Designing a minibinder against tektin

The target is tektin from Euteleostomi: MATLSVKPGRRFSLPDWHSNAELLSANAERRRSASHRVRQEARVLRNETSNQTKWDEQDNKTRLTERISSVNRWKETLDKCLADIDAEIETLAKVR

The starting binder: MKSSNEKIDKTVERLLKELEKNSEDNRKDVKVIRKEPKKGKSEEADKLIDEFIEEGLEFRELAVALYAFVSSMEEQLEELL

Predicted starting complex, target first:
């Protein structure tokens, strides 16, 4: 961990900190709304999966390969998202 | 005549778009907050930061669950190949 230089900060009542609190509050509301949408979509995914039959399992080799390629791209996106979430949490824990 | 698998794939793509959008928006907000040195305390600011951390953990759980789901899908598809 790099050594933090402690500076006597700007004023305790600085408008910049209050503006950041308002920004955090607005972002938290957006995140709660996004979390509800993501949970709704996850439920849709679960319903679609529970009723799945073998329609695409009869696809030819080319189509199966294309779907597997799509899954690999999704996993790469998820890896980036997870890394971003972890970095966000660590940053917020340091600011707290 | 669209298959259930096409619906599943579109739903996964919508979920991924939501996660990416949230990550991009949040990264900008956190970057601004990080630049401010924290020297005084506001109980309200600390509560908001704690809420962000808790919600971040919830998003993480969803992303991990989705990763497990698409990994299971990959295994099933590879079994057919």
């Amino acid at each position: 961990m790099a050594t933090l230089s402690v500076k006597p900060g700007r004023r305790f009542s600085l408008p910049d900190w209050h503006s950041n609190a308002e920004l955090l509050s607005a972002n938290a509301e957006r995140r709660r709304s996004a979390s509800h949408r993501v949970r709704q979509e996850a439920r849709v995914l679960r319903n679609e999966t529970s009723n799945q039959t073998k329609w695409d399992e009869q696809d030819n080799k080319t189509r199966l390969t294309e779907r597997i390629s799509s899954v690999n791209r999704w996993k790469e996106t998820l890896d980036k998202c997870l890394a971003d979430i972890d970095a966000e949490i660590e940053t917020l824990a340091k600011v707290r | 005549m669209k298959s259930s698998n096409e619906k599943i794939d579109k739903t996964v793509e919508r979920l991924l778009k939501e996660l990416e959008k949230n990550s991009e928006d949040n990264r900008k907000d956190v970057k601004v907050i990080r630049k401010e040195p924290k020297k005084g305390k506001s109980e309200e600011a600390d509560k908001l930061i704690d809420e962000f951390i808790e919600e971040g953990l919830e998003f993480r759980e969803l992303a991990v669950a989705l990763y497990a789901f698409v990994s299971s899908m990959e295994e099933q598809l590879e079994e057919l190949l």

All structures and binding effects described here are computed predictions, not measurements.

1. Binder E13 rests against target W74, and binder E55 forms a salt bridge with target R31. Where is the E13Q+E55D variant predicted to stand relative to the starting design? Result: Level with it. Q13 still meets W74, while D55 pairs with target R32, so one salt bridge may substitute for another. Only predicted improvements are carried forward, so the start remains the best design so far.

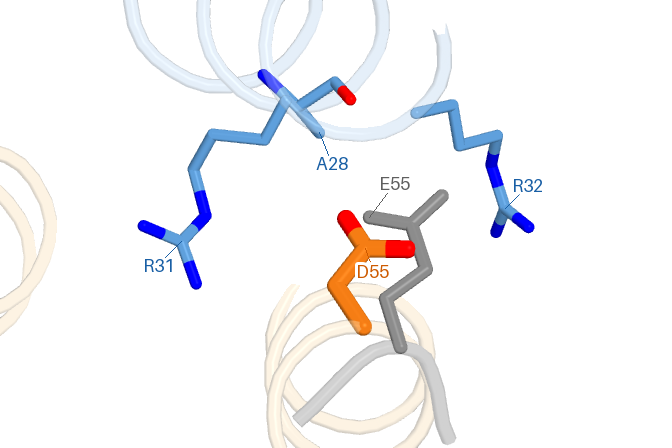
E55D near target A28, R31 and R32, with the old side chain gray, the new one orange and target residues blue. Only one of the repeated predictions is pictured each time, with dashes for its possible hydrogen bonds; the discussion ignores those that don't recur across predictions.

2. Binder F59 contacts target A34, S35 and V38. Is the F59L variant predicted to bind more tightly than the best design so far? Result: No, about as tightly. L59 meets target I85 instead, suggesting that a smaller hydrophobic side chain can serve here.

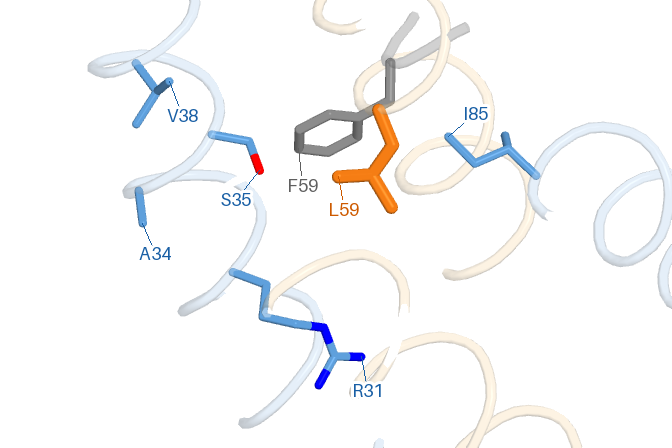
F59L with target A34, S35, V38 and I85.

3. Binder S72 and Q76, in the second helix, make no consistent target contact. Is S72A+Q76K predicted to be a help, a hindrance or neither? Result: A help, and both replacements are carried forward. Neither new residue touches the target consistently, and contacts shift elsewhere without clearly explaining the gain. Neither replacement can be credited alone.

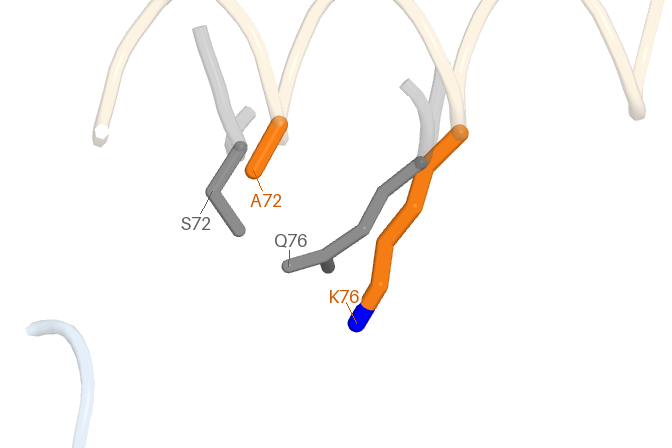
S72A+Q76K, with no target residue near enough to show.

4. Binder E36, in the loop, hydrogen-bonds to the backbone of target N20, and binder I53 contacts target L92 and A93. Does E36W+I53L leave predicted binding intact? Result: Yes, essentially untouched. W36 lies against target W17 and L24, and L53 against target I89 and L92. New nonpolar contact may offset the lost hydrogen bond.

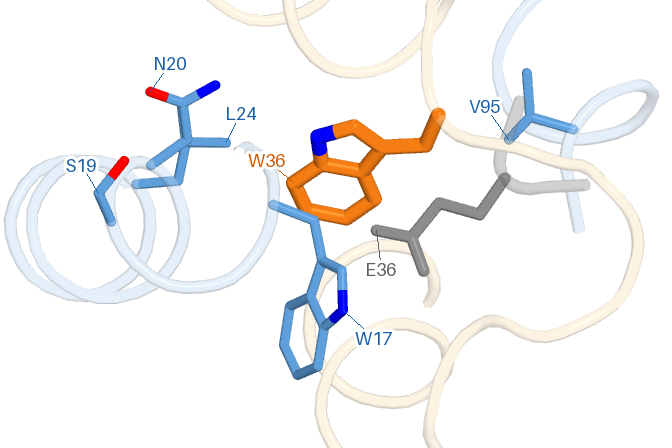
E36W with target W17, N20 and L24.

5. Binder E78 only grazes target I68. What would you anticipate from E78I? Result: Essentially no predicted change. The new isoleucine settles against I68, but binder N26 and F52 lose hydrogen bonds to target R31, perhaps cancelling any benefit.

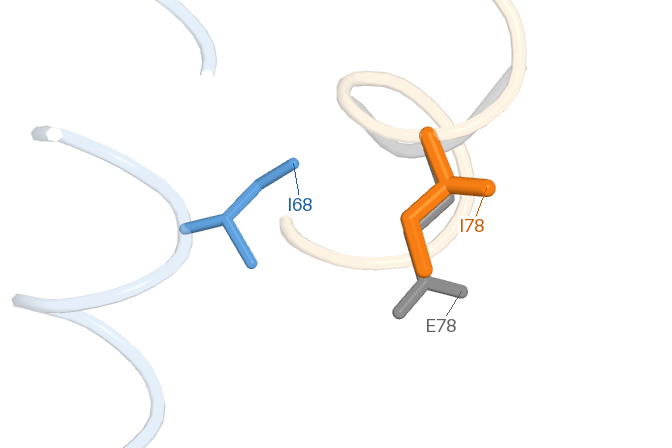
E78I beside target I68.

6. Binder L16 sits against target W74, T77 and L78, while binder K41, in the loop, has no lasting contact. Where does the L16Y+K41Y variant stand against the best design so far? Result: Far behind in predicted binding. Y16 keeps the same neighbors and Y41 hydrogen-bonds to target N20, but the binder shifts position. Tyrosine may be too bulky at 16, although either replacement could be responsible.

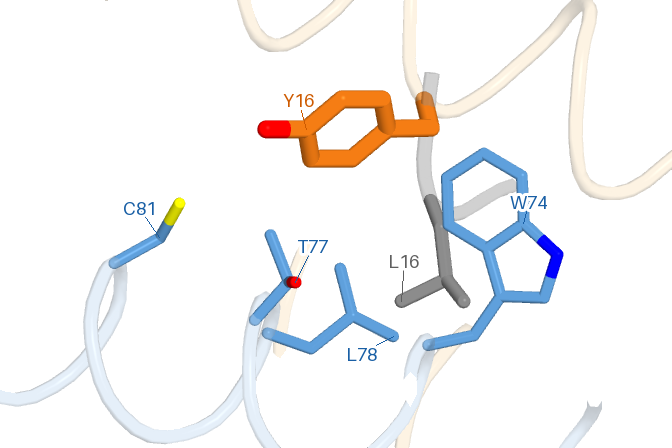
L16Y with target W74, T77, L78 and C81.

7. Binder L66 contacts target L78, and binder L77 contacts target R67 and I68. Is the L66I+L77N variant expected to bind more tightly? Result: No, much less tightly. I66 still reaches L78. N77 retains R67 and hydrogen-bonds to the backbone of target L64, but loses I68. A polar amide may suit this hydrophobic patch poorly, though the branched isoleucine could also contribute.

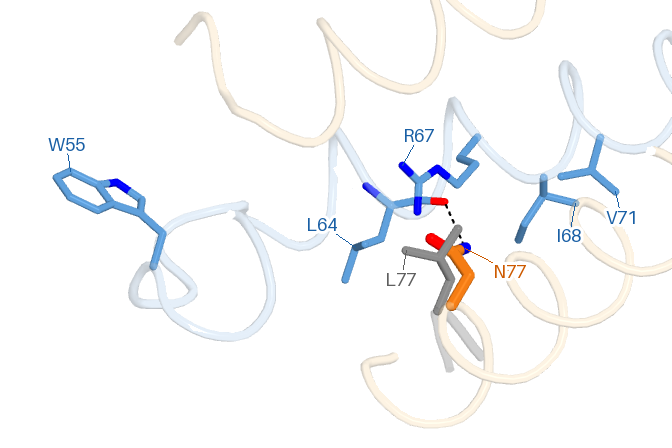
L77N with target L64, R67 and I68.

8. Binder N26, in the first helix, hydrogen-bonds to target R30, R31 and E88. What is the verdict on N26Y for predicted binding? Result: A help, and it joins S72A+Q76K in the best design so far. Y26 gives up those bonds and nestles against target R31, I85 and E88. Its ring probably covers isoleucine and the nonpolar stems of the charged side chains better than a small amide can.

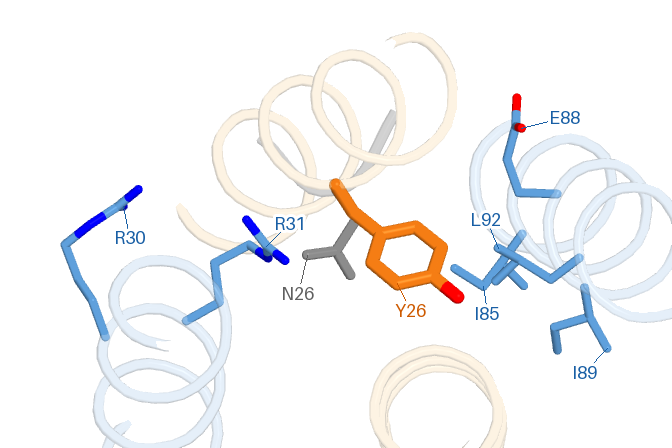
N26Y with target R30, R31, I85 and E88.

9. Binder I49 contacts target L92 and R96, and binder L80 contacts target L64. Does I49A+L80A preserve predicted binding? Result: Yes, almost unchanged. A49 retains only R96, while A80 touches target D56 and L64. Neither large side chain seems essential, perhaps because other binder residues also cover L92 and L64.

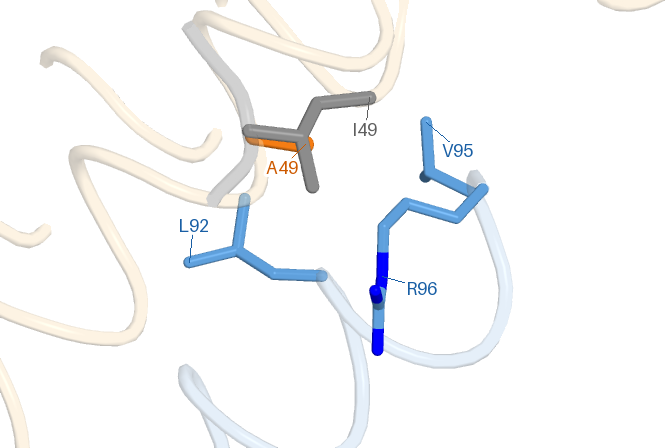
I49A with target L92, V95 and R96.

10. Binder Y67 lies against target K75 and L78. What would you expect from Y67F? Result: Virtually no change in modelled binding. F67 keeps both contacts, suggesting that the hydroxyl adds little.

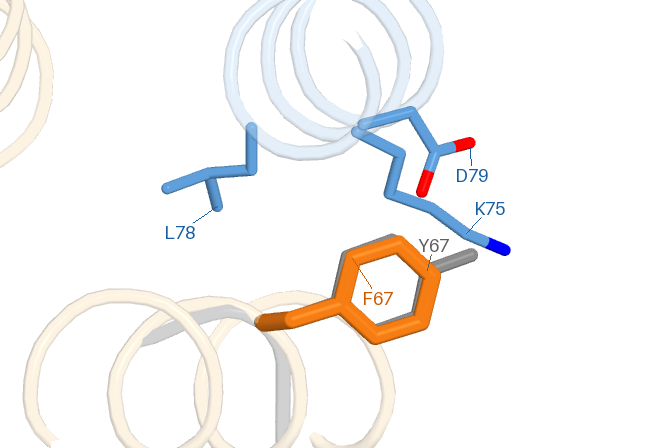
Y67F with target K75, L78 and D79.

11. Binder E44 hydrogen-bonds to target H18, and binder F52 contacts target L24, A28 and L92. How does the E44S+F52Y variant compare with the best design so far? Result: Level in predicted binding. S44 loses its bond and merely brushes target W17. Y52 loses L92 but hydrogen-bonds to target R31 and the L24 backbone, so gains and losses may balance.

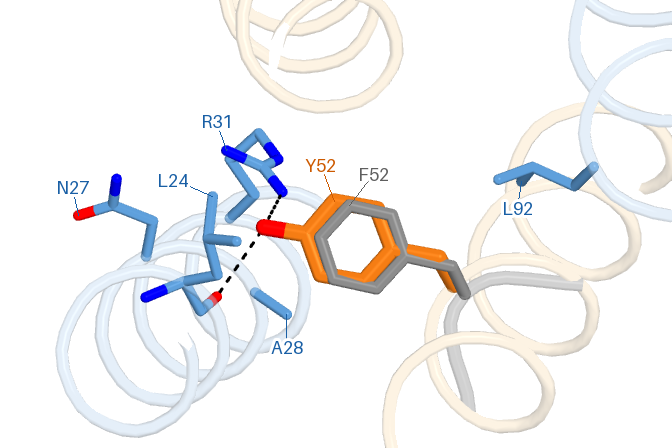
F52Y with target L24, A28, R31 and L92.

12. Binder E74 touches target V71 and forms a salt bridge with target K75. Is the E74R variant predicted to bind more tightly? Result: No, just as tightly. R74 puts a positive charge near K75, but keeps V71, reaches target I68 and hydrogen-bonds to target N72. These contacts may compensate for the charge reversal.

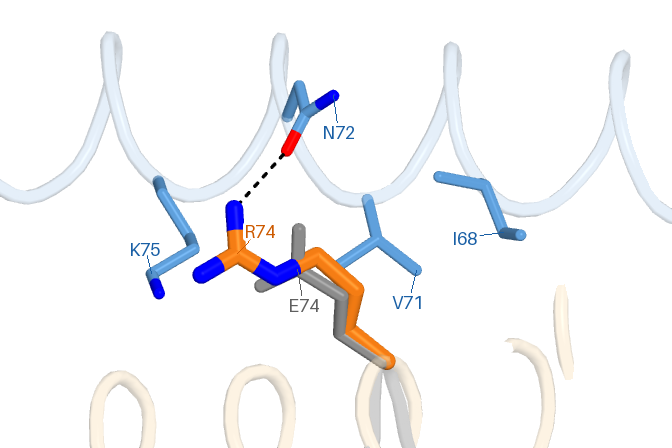
E74R with target I68, V71, N72 and K75.

13. Binder I49 still contacts target L92 and R96, and binder Y67 target K75 and L78. Does I49A+Y67L help or hinder predicted binding? Result: Neither, really. A49 again loses L92, while L67 retains both partners. Position 67 appears to need no aromatic ring.

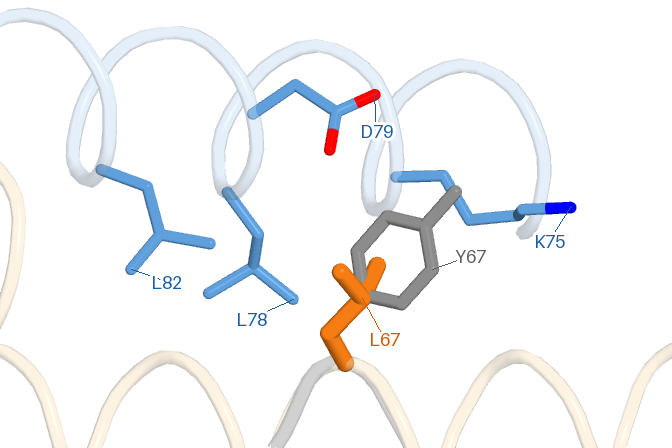
Y67L with target K75, L78, D79 and L82.

14. Binder A65 has no regular target contact. Does A65D leave predicted binding intact? Result: Yes, much as it was. D65 forms a salt bridge with target R39, while binder F52 loses target L92. The new pair may repay little more than the cost of displacing water from both charges.

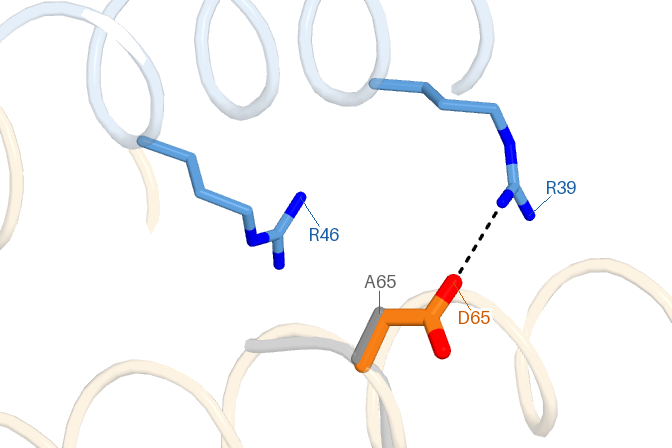
A65D with target R39 and R46.

15. Binder N5 contacts target R67, and binder S23 skims target C81 and D84. What would you anticipate from N5G+S23V? Result: No real predicted change. G5 scarcely reaches the target and V23 meets target I85, while binder N22 loses its bonds to target R31 and S35. These changes plausibly offset one another.

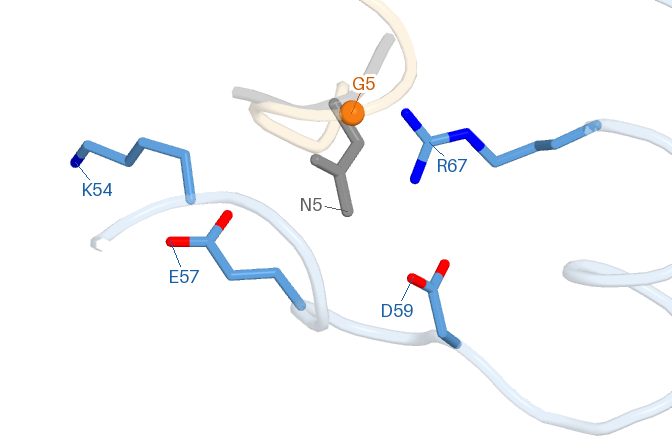
N5G with target K54, E57, D59 and R67.

16. Binder N5 touches target R67, and binder D9 forms a salt bridge with R67 and contacts target W74. Where does the N5G+D9A variant stand? Result: Predicted to be level with the best design so far. G5 makes little contact, and A9 keeps W74 but loses the salt bridge. These links to R67 therefore seem dispensable.

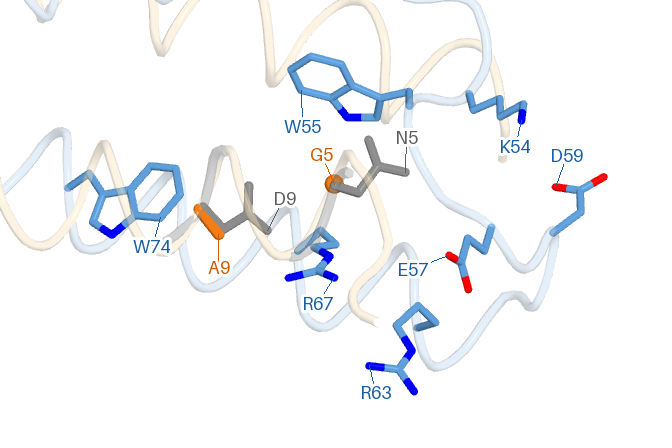
N5G+D9A with target R63, R67 and W74.

17. Binder E55 lies against target A28, R31 and R32, forming a salt bridge with R31. Is the E55R variant predicted to bind more tightly? Result: No, far less tightly. R55 has the same neighbors, but loses the bridge and brings positive charge close to R32. Repulsion is the likely cause, consistent with the tolerance of aspartate in the first variant.

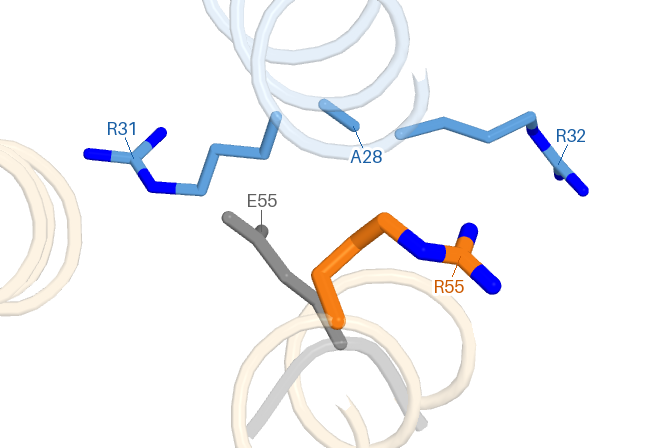
E55R with target A28, R31 and R32.

18. Binder E58 forms a salt bridge with target R32 and a backbone hydrogen bond with target R39, and binder L62 contacts target S35, V38 and R39. Is E58Y+L62V expected to help or hinder binding? Result: Neither. Y58 spreads across target R32, S35, H36 and R39, hydrogen-bonding to the last two, while V62 loses S35. The broader contact may make up for the lost bridge.

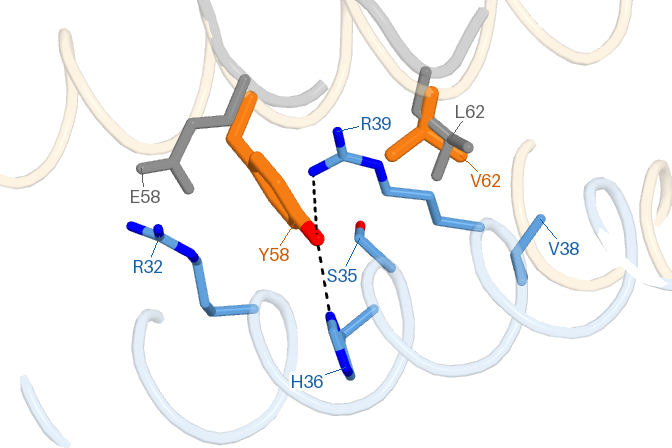
E58Y+L62V with target R32, S35, H36, V38 and R39.

The best design overall carries N26Y+S72A+Q76K and is predicted to bind far better than the start: MKSSNEKIDKTVERLLKELEKNSEDYRKDVKVIRKEPKKGKSEEADKLIDEFIEEGLEFRELAVALYAFVSAMEEKLEELL

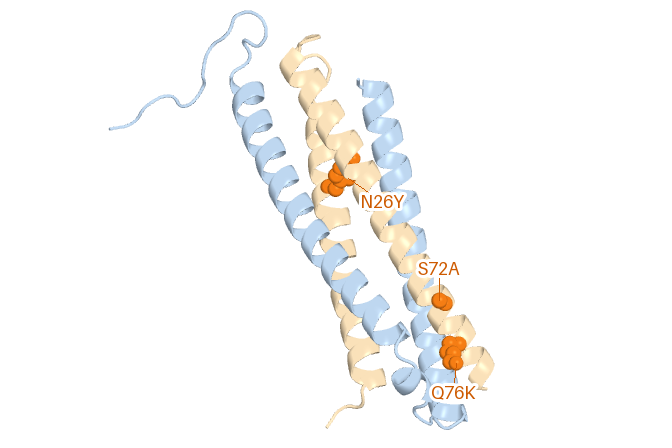
The final complex, with the target pale blue, the binder pale orange and side chains that differ from the start as orange spheres.

The predictions favor a largely hydrophobic face along both binder helices. Binder V12, L16, L66, V70 and M73 cover target W74 and L78, binder L77 and L81 cover target I68, and binder I33, L48 and F52 cover target L24. Many of these positions go untested, so their importance is inferred from contacts.

The clearest preferences are tyrosine over asparagine at binder position 26, against target R31, I85 and E88, and an acidic side chain at 55, beside target R31 and R32. Alanine at 72 with lysine at 76 is favored as a pair. Positions 59 and 67 accept either aromatic residues or leucine, and 49 and 80 tolerate alanine.

The predictions argue against E55R and the pairs L16Y+K41Y and L66I+L77N, so keeping leucine at 16, 66 and 77 is the cautious choice. An added salt bridge or hydrogen bond does not by itself assure better predicted binding.